# Mutating a minibinder against glutathione transferase

The starting design was a 71-residue minibinder that laid two helices across a mostly helical patch of a glutathione transferase from Protostomia.

Starting design: QTLREKVEKALSTIRRLMREHKAMIRRLRALRAKQPPGSEVARMIEAQLDQLYDDVDSMIEIRKSLKRLLQ

Target, possibly a single domain of the protein: MAQYKLTYFNGRGAAEIIRQLFVVAEKDYEDIRISGEDWPKHKAAMPFGQMPVLDVDGKKLGQSYSIARYLAKQFGTISLIH

Co-folded model of the target and the binder:
């Protein structure tokens, strides 16, 4: 079972559709939210210098709509919700 | 229908984001038209437009996937 970890700000923004796709698919994920105040401390450690970042079993994906397209494809092409 | 409600909310989000991106595209195209052809600013605007077009294409694919869940 894939382990998902999403890192973004506490708010809708670019991550809104990503979070909704997890809800639609009923897939568990770690929802890590960073405050705007704390962002400068984390930015240098981010693999792309930007958020959102999705970690899938240690593999890090960036670009919000690329992430969303990836998830929609993974969840939408396999009907695993019972 | 819980699944239907979740999907409809996601579709509503996608429709709003697409509208916002299309509006931004219109604004950037208008700004580009005011720049000298080939200027550095025009090239920067073109790069931003390319990104916005890619984003809209991605949202179209996400919408298709969401609609299949309602079939």
């Amino acid at each position: 079972m894939a382990q998902y970890k999403l890192t973004y700000f506490n708010g809708r923004g670019a991550a809104e559709i990503i979070r909704q796709l997890f809800v639609v698919a009923e897939k568990d994920y770690e929802d890590i939210r960073i405050s705007g105040e704390d962002w400068p401390k984390h930015k240098a450690a981010m693999p792309f210098g930007q958020m959102p970042v999705l970690d899938v079993d240690g593999k890090k994906l960036g670009q919000s709509y690329s992430i969303a397209r990836y998830l929609a494809k993974q969840f939408g092409t396999i009907s695993l919700i019972h | 229908q819980t699944l239907r409600e979740k999907v409809e909310k996601a579709l509503s989000t996608i429709r709003r984001l697409m509208r916002e991106h299309k509006a931004m595209i219109r604004r950037l195209r208008a700004l580009r038209a005011k720049q000298p052809p080939g200027s550095e600013v025009a090239r920067m605007i073109e790069a931003q437009l390319d990104q916005l077009y890619d984003d809209v294409d991605s949202m179209i694919e996400i919408r298709k996937s969401l609609k299949r869940l309602l079939q």

On binder helix 1, Lys6 and Arg16 formed salt bridges with target Glu26 and Glu16, respectively, and Thr13 hydrogen-bonded to target Gln20. Binder Leu17 and His21 joined Asp55, Ser58 and Met59 of helix 2 around target Tyr65. Farther along, helix 2 covered target Ala68, Arg69, Ala72 and Leu21.

All structures and outcomes here came from computation, not measurement. Each variant was made from, and compared with, the best design up to that point, called the reference.

## 1. Ser58Lys

Against the target, the Ser58Lys variant was predicted to perform far worse than the reference. On helix 2, serine had rested against target Tyr65 and Arg69 and hydrogen-bonded to the arginine. Lysine brought length and positive charge, but the variant could not be placed reliably, so its contacts were unknown.

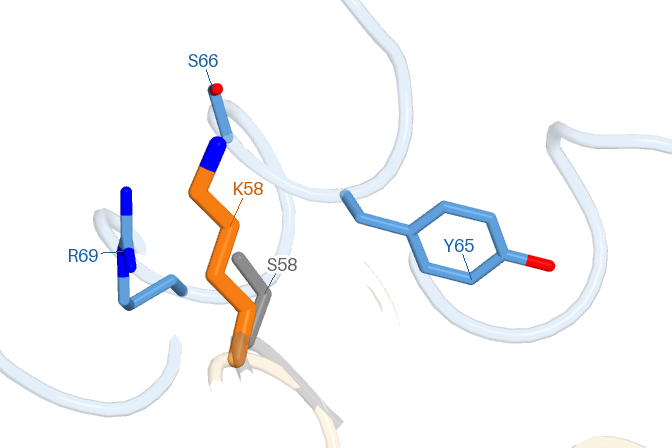
Ser58Lys overlaid on the reference pose with target Tyr65, Ser66 and Arg69 (old side chain gray, new one orange, target residues blue). These views use one predicted model apiece and draw its polar contacts as dashes; the text follows the consensus of the predictions, so the two can differ.

## 2. Asp55Trp

Our model suggested that Asp55Trp hindered recognition of the target. Tryptophan touched target Tyr65 from helix 2 as aspartate had, but binder Leu17, His21 and Met59 all lost contact with that ring. The bulky indole may have disrupted their shared packing.

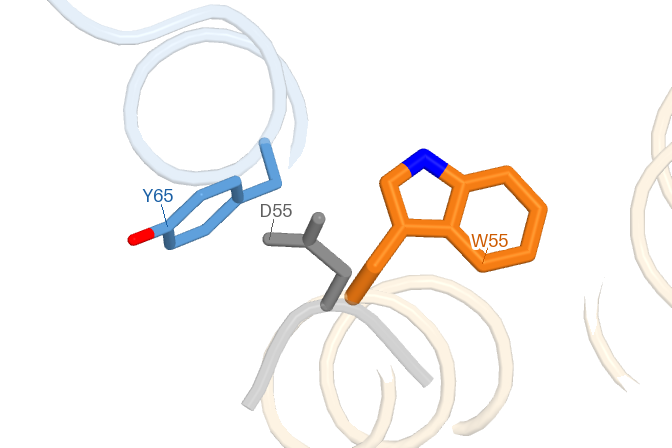
Asp55Trp beside target Tyr65.

## 3. Leu3Phe

The binder bearing Leu3Phe outperformed the reference in the prediction and replaced it. Near the start of helix 1, leucine had only grazed target Val24, whereas the larger ring lay against it, probably burying more nonpolar surface. Binder Thr13 also gained contact with target Ile17, although binder Ser58 lost its hydrogen bond and Leu66 drew away from target Leu21.

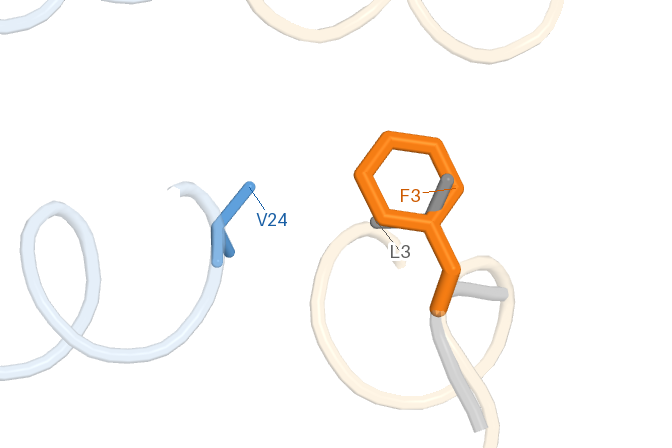
Leu3Phe beside target Val24.

## 4. Met59Ser

The Met59Ser variant was predicted to bind the target worse. Methionine had extended from helix 2 onto target Tyr65, which the short, polar serine scarcely reached. Losing that nonpolar cover was the likely cost.

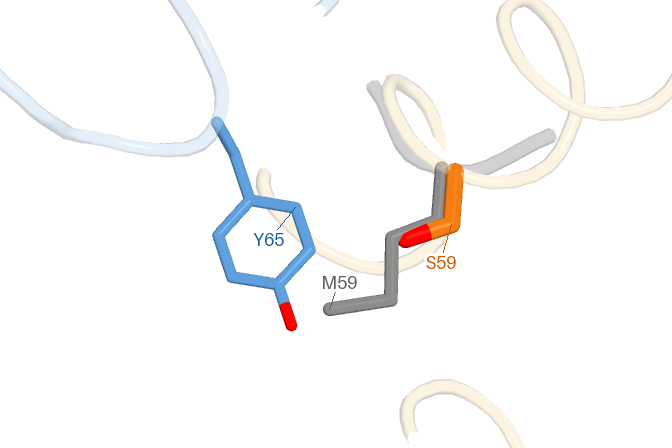
Met59Ser with target Tyr65.

## 5. Leu17Tyr

The model indicated that Leu17Tyr weakened the interface. Tyrosine kept this helix 1 position in contact with target Ile17 and Tyr65 and added a hydrogen bond to the backbone of target Gly13. These contacts did not explain the decline.

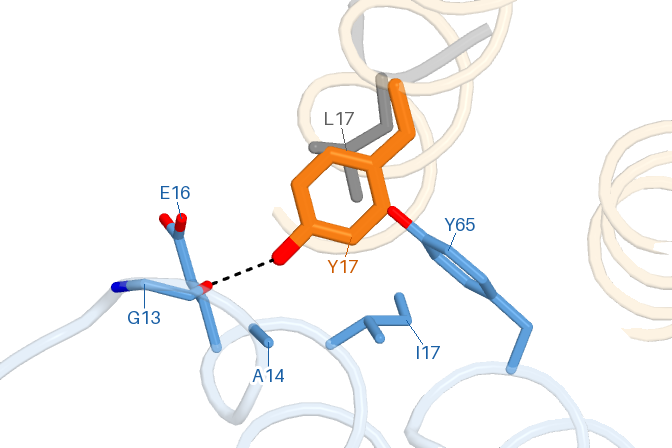
Leu17Tyr among target Gly13, Ala14, Glu16, Ile17 and Tyr65.

## 6. Leu66Ser

The Leu66Ser variant was computed to perform far worse than the reference, and no dependable bound arrangement emerged. Leucine, late in helix 2, had only brushed target Leu21, too little to explain the drop. It may instead have supported the packing of the binder's own helices.

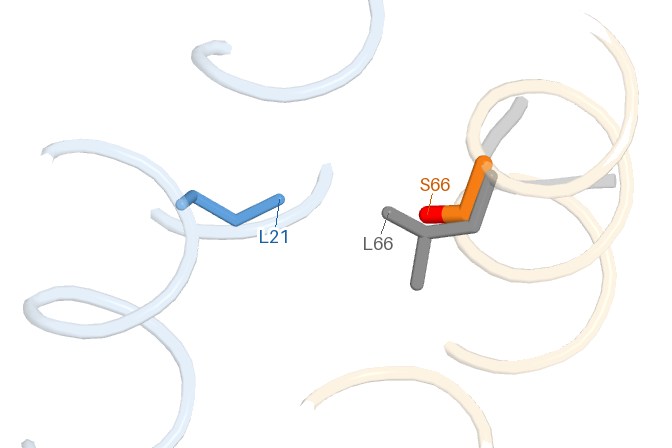
Leu66Ser overlaid on the reference pose with target Leu21.

## 7. Ile62Met

Our model suggested that Ile62Met severely hindered recognition. Isoleucine on helix 2 had sat against target Ala68, Arg69 and Ala72, while the variant's placement was uncertain. Because methionine is also nonpolar, the compact, branched shape of isoleucine probably mattered.

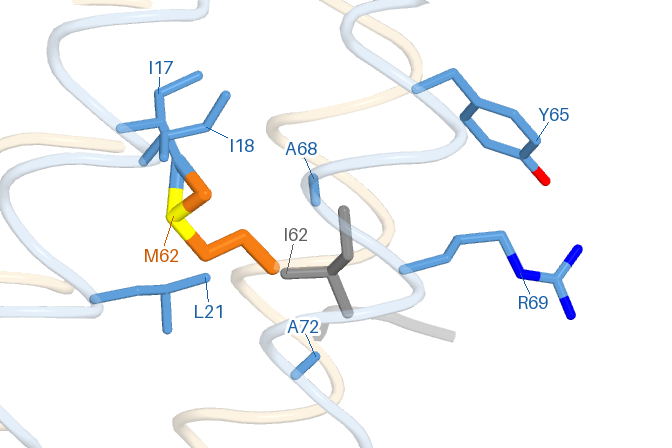
Ile62Met with target Ile17, Leu21, Tyr65, Ala68, Arg69 and Ala72.

## 8. Lys6Val

The binder bearing Lys6Val fell far short of the reference in the prediction and had no trustworthy position on the target. From helix 1, lysine had laid its carbon chain on target Val23 and Val24 and paired its charge with target Glu26. Valine offered neither that reach nor that charge.

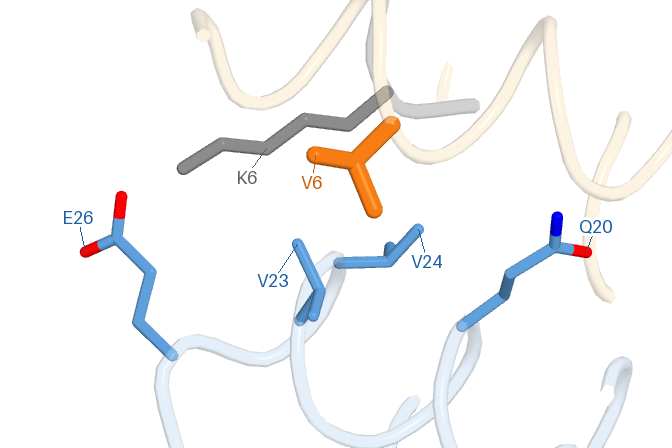
Lys6Val overlaid on the reference pose with target Gln20, Val23, Val24 and Glu26.

## 9. Lys6Ile

The Lys6Ile variant was expected to bind the target far worse, and its placement too was unresolved. A somewhat larger nonpolar side chain still could not replace lysine, suggesting that the salt bridge to target Glu26, or lysine's length, mattered in this reference.

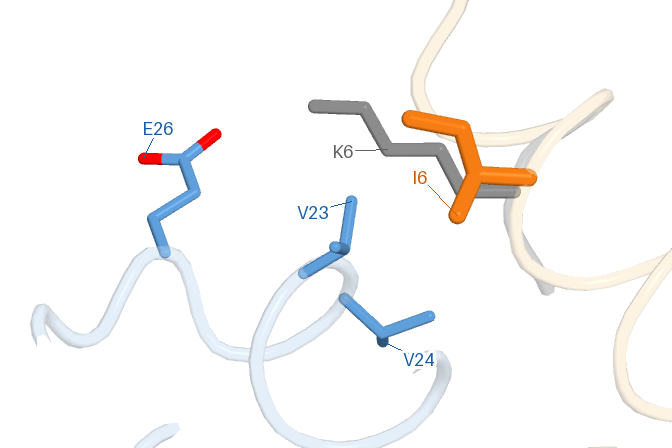
Lys6Ile with target Val23, Val24 and Glu26.

## 10. Phe3Ile

According to the model, Phe3Ile weakened the interface. Phenylalanine had rested on target Val24, but isoleucine made only glancing contact with target Val24 and Glu26. Like the original leucine, it seemed to lack the necessary reach.

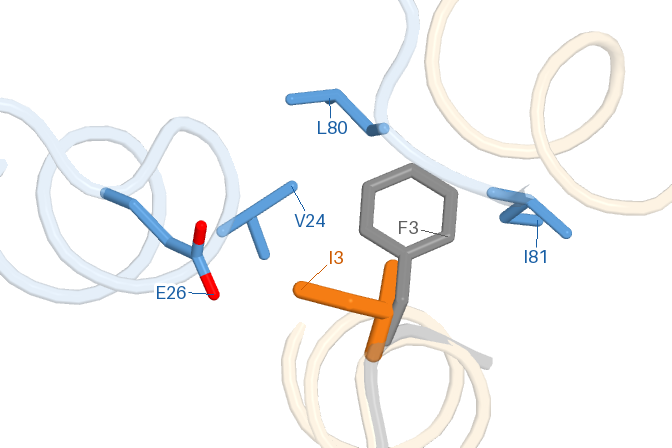
Phe3Ile near target Val24, Glu26, Leu80 and Ile81.

## 11. Ile62Gly

Against the target, the Ile62Gly variant was predicted to perform far worse than the reference, yielding no reliable complex. The mutation removed the side chain that had met target Ala68, Arg69 and Ala72. Glycine's flexibility may also have destabilized helix 2.

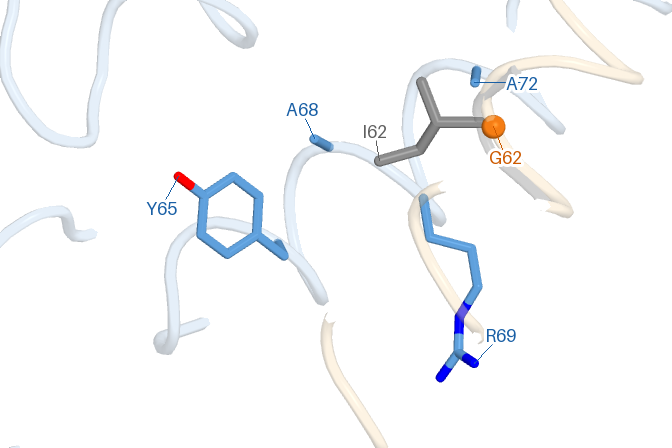
Ile62Gly overlaid on the reference pose with target Tyr65, Ala68, Arg69 and Ala72.

## 12. His21Ile

Our model suggested that His21Ile hindered recognition of the target. Both side chains met target Tyr65 from helix 1, so the contacts left the cause open. Histidine's flat, polar ring may have suited the tyrosine better than a branched hydrocarbon did.

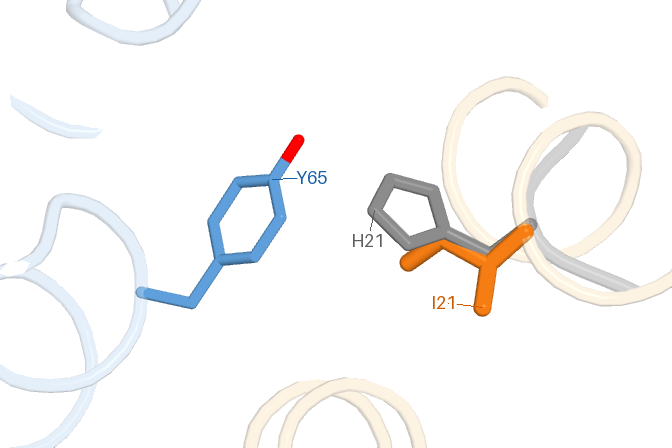
His21Ile beside target Tyr65.

## 13. Phe3Gln

The binder bearing Phe3Gln performed about like the reference in the model, and Phe3 was retained. Glutamine traded the ring's packing against target Val24 for a hydrogen bond to that residue's backbone and contact with target Leu80. A long polar side chain apparently could compensate by other means.

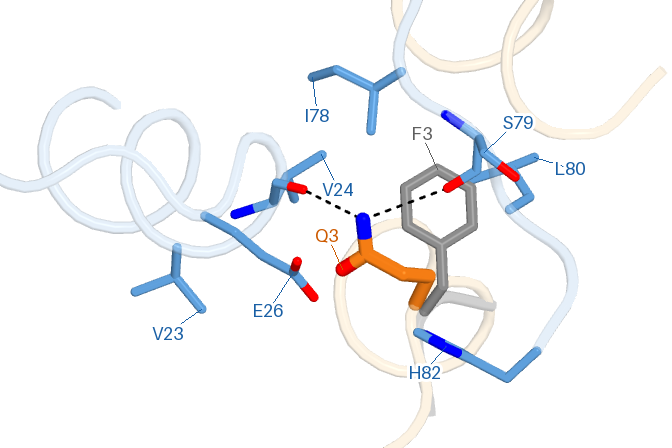
Phe3Gln with target Val23, Val24, Glu26, Leu80 and His82.

## 14. Ser65Phe

The Ser65Phe variant was predicted to bind the target better and became the reference, carrying Leu3Phe with it. Serine on helix 2 had touched only target Ala72. Phenylalanine reached target Leu21, Phe75 and Gly76 as well, probably filling a nonpolar patch that serine had left uncovered.

Elsewhere, binder Ala10 gained contact with target Gln20, binder Ile62 exchanged target Ala72 for Ile17, and binder Lys6 came off target Val24.

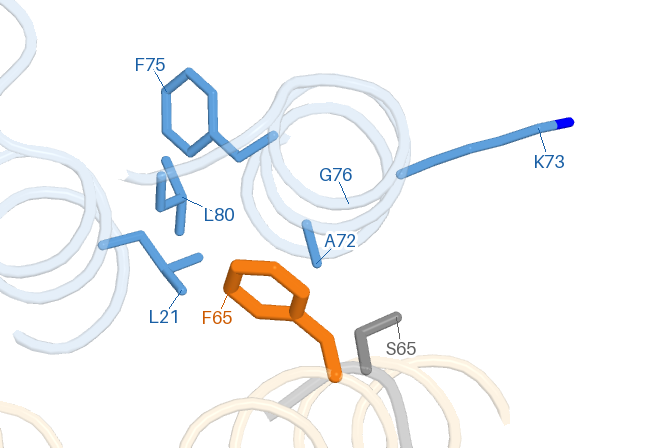
Ser65Phe among target Leu21, Ala72, Lys73, Phe75, Gly76 and Leu80.

## 15. Ser58Lys

The model indicated that Ser58Lys weakened the interface of the reference carrying Phe3 and Phe65. Lysine kept serine's contacts with target Tyr65 and Arg69 and added target Ser66, while binder Glu61 formed a salt bridge with that arginine. However, binder Ile62 lost target Ile17, which may have outweighed the additions.

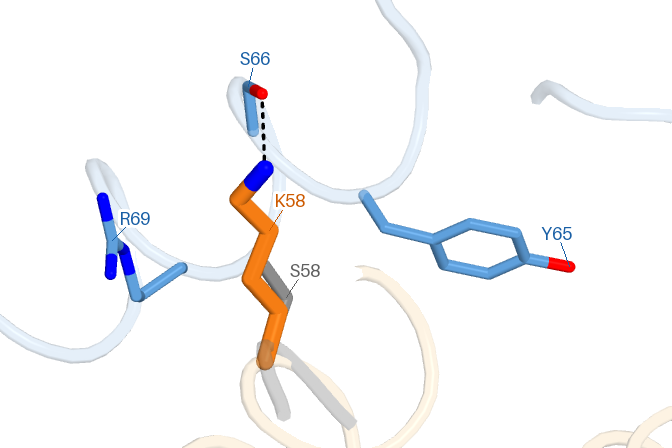
Ser58Lys with target Tyr65, Ser66 and Arg69.

## 16. Leu66Met

The Leu66Met variant was computed to perform far worse than the reference. Where leucine had hardly reached target Leu21, methionine lay against both Leu21 and Val24, and binder Leu69 also met target Val24. Meanwhile, binder Lys6 lost its salt bridge to target Glu26, and binder Ile62 parted from target Ile17. The closer local fit seemed to come at the expense of the wider interface.

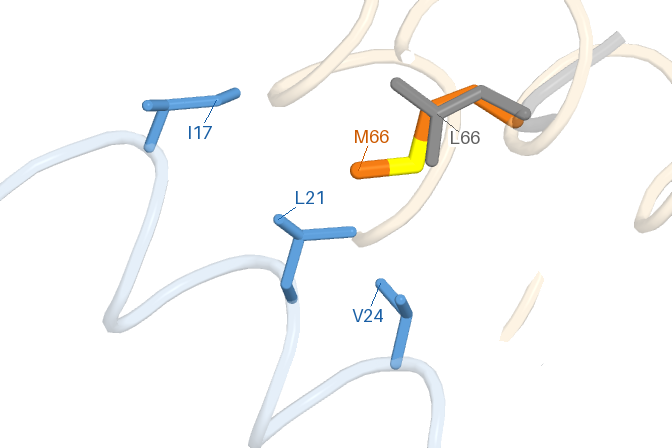
Leu66Met with target Ile17, Leu21 and Val24.

## 17. Leu17Asp

Our model suggested that Leu17Asp enhanced recognition of the target, and it joined Leu3Phe and Ser65Phe in the reference. Aspartate kept leucine's contact with target Tyr65 and added a hydrogen bond to it, while binder Ile14 also came against that ring. A short carboxylate is a good acceptor for a tyrosine hydroxyl, which may explain why it helped where the much larger tyrosine had not.

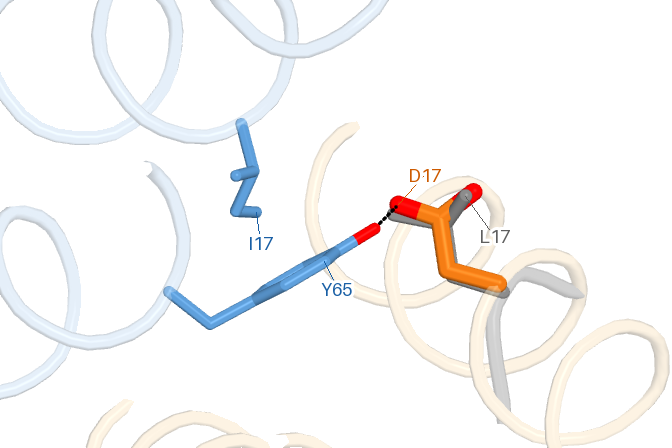
Leu17Asp with target Ile17 and Tyr65.

## 18. Ser58Lys

The binder bearing Ser58Lys, now alongside Asp17, was predicted to perform about like the reference, so Ser58 stayed. Lysine again added target Ser66 to the contacts with Tyr65 and Arg69, but its positive charge lay close to the arginine's, and binder Thr13 lost packing against target Gln20. Gains and costs may have cancelled. The effect of this mutation evidently depended on the surrounding design.

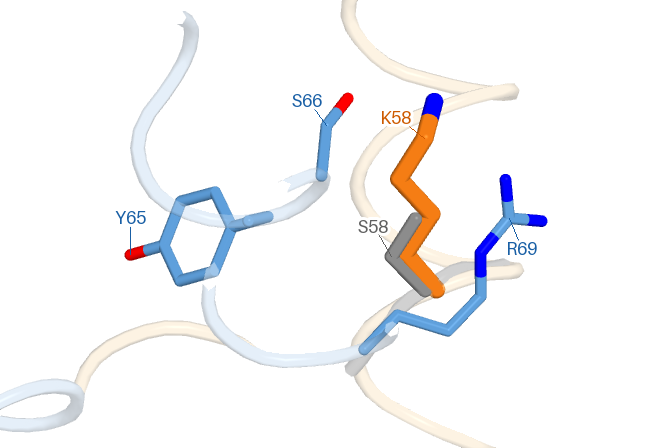
Ser58Lys beside target Tyr65, Ser66 and Arg69.

## 19. Val7Phe

The Val7Phe variant was expected to bind the target far worse. Valine on helix 1 had fitted against target Val24, which phenylalanine only skimmed despite its size. Binder Ile14 and His21 lost target Tyr65, and binder Ile62 moved from target Ile17 to Leu21 and Tyr65. The ring probably did not fit and shifted how the binder sat.

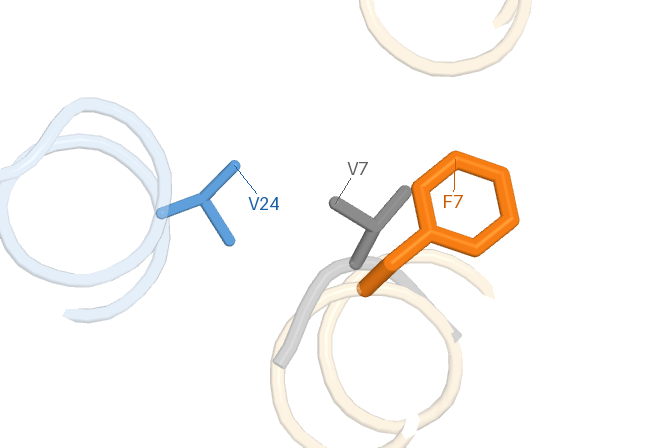
Val7Phe beside target Val24.

## The final design

The best design was variant 17, combining Leu3Phe, Leu17Asp and Ser65Phe. It was predicted to be far better than the start, with a confidently modelled interface.

Final sequence: QTFREKVEKALSTIRRDMREHKAMIRRLRALRAKQPPGSEVARMIEAQLDQLYDDVDSMIEIRKFLKRLLQ

In this complex, binder Phe3 lay against target His82 rather than Val24, and binder Phe65 and Leu69 touched target Leu80. Binder Lys6 met target Val23 without the Glu26 salt bridge, so these edge contacts varied between models.

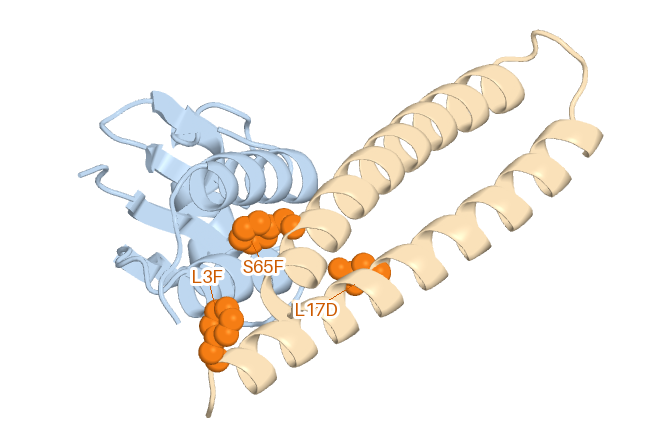
The whole final complex, with the target pale blue, the binder pale orange and the side chains that differ from the start as orange spheres.

## What this target wants from a binder

The predictions favored an aromatic ring at binder position 65, covering target Leu21, Ala72, Phe75 and Gly76, and a side chain with reach at position 3, where phenylalanine and glutamine served similarly. Around target Tyr65, they favored a short hydrogen-bond acceptor at binder position 17, supported by His21, Asp55 and Met59. Binder Thr13 and Arg16 supplied polar links to target Gln20 and Glu16, though neither was varied.

The predictions also favored keeping the binder's long, charged Lys6, small Val7, branched Ile62 and nonpolar Leu66, since every replacement tried there was far worse. They argued against bulky rings at positions 7, 17 and 55, and against lysine at position 58 beside target Arg69, which was neutral at best.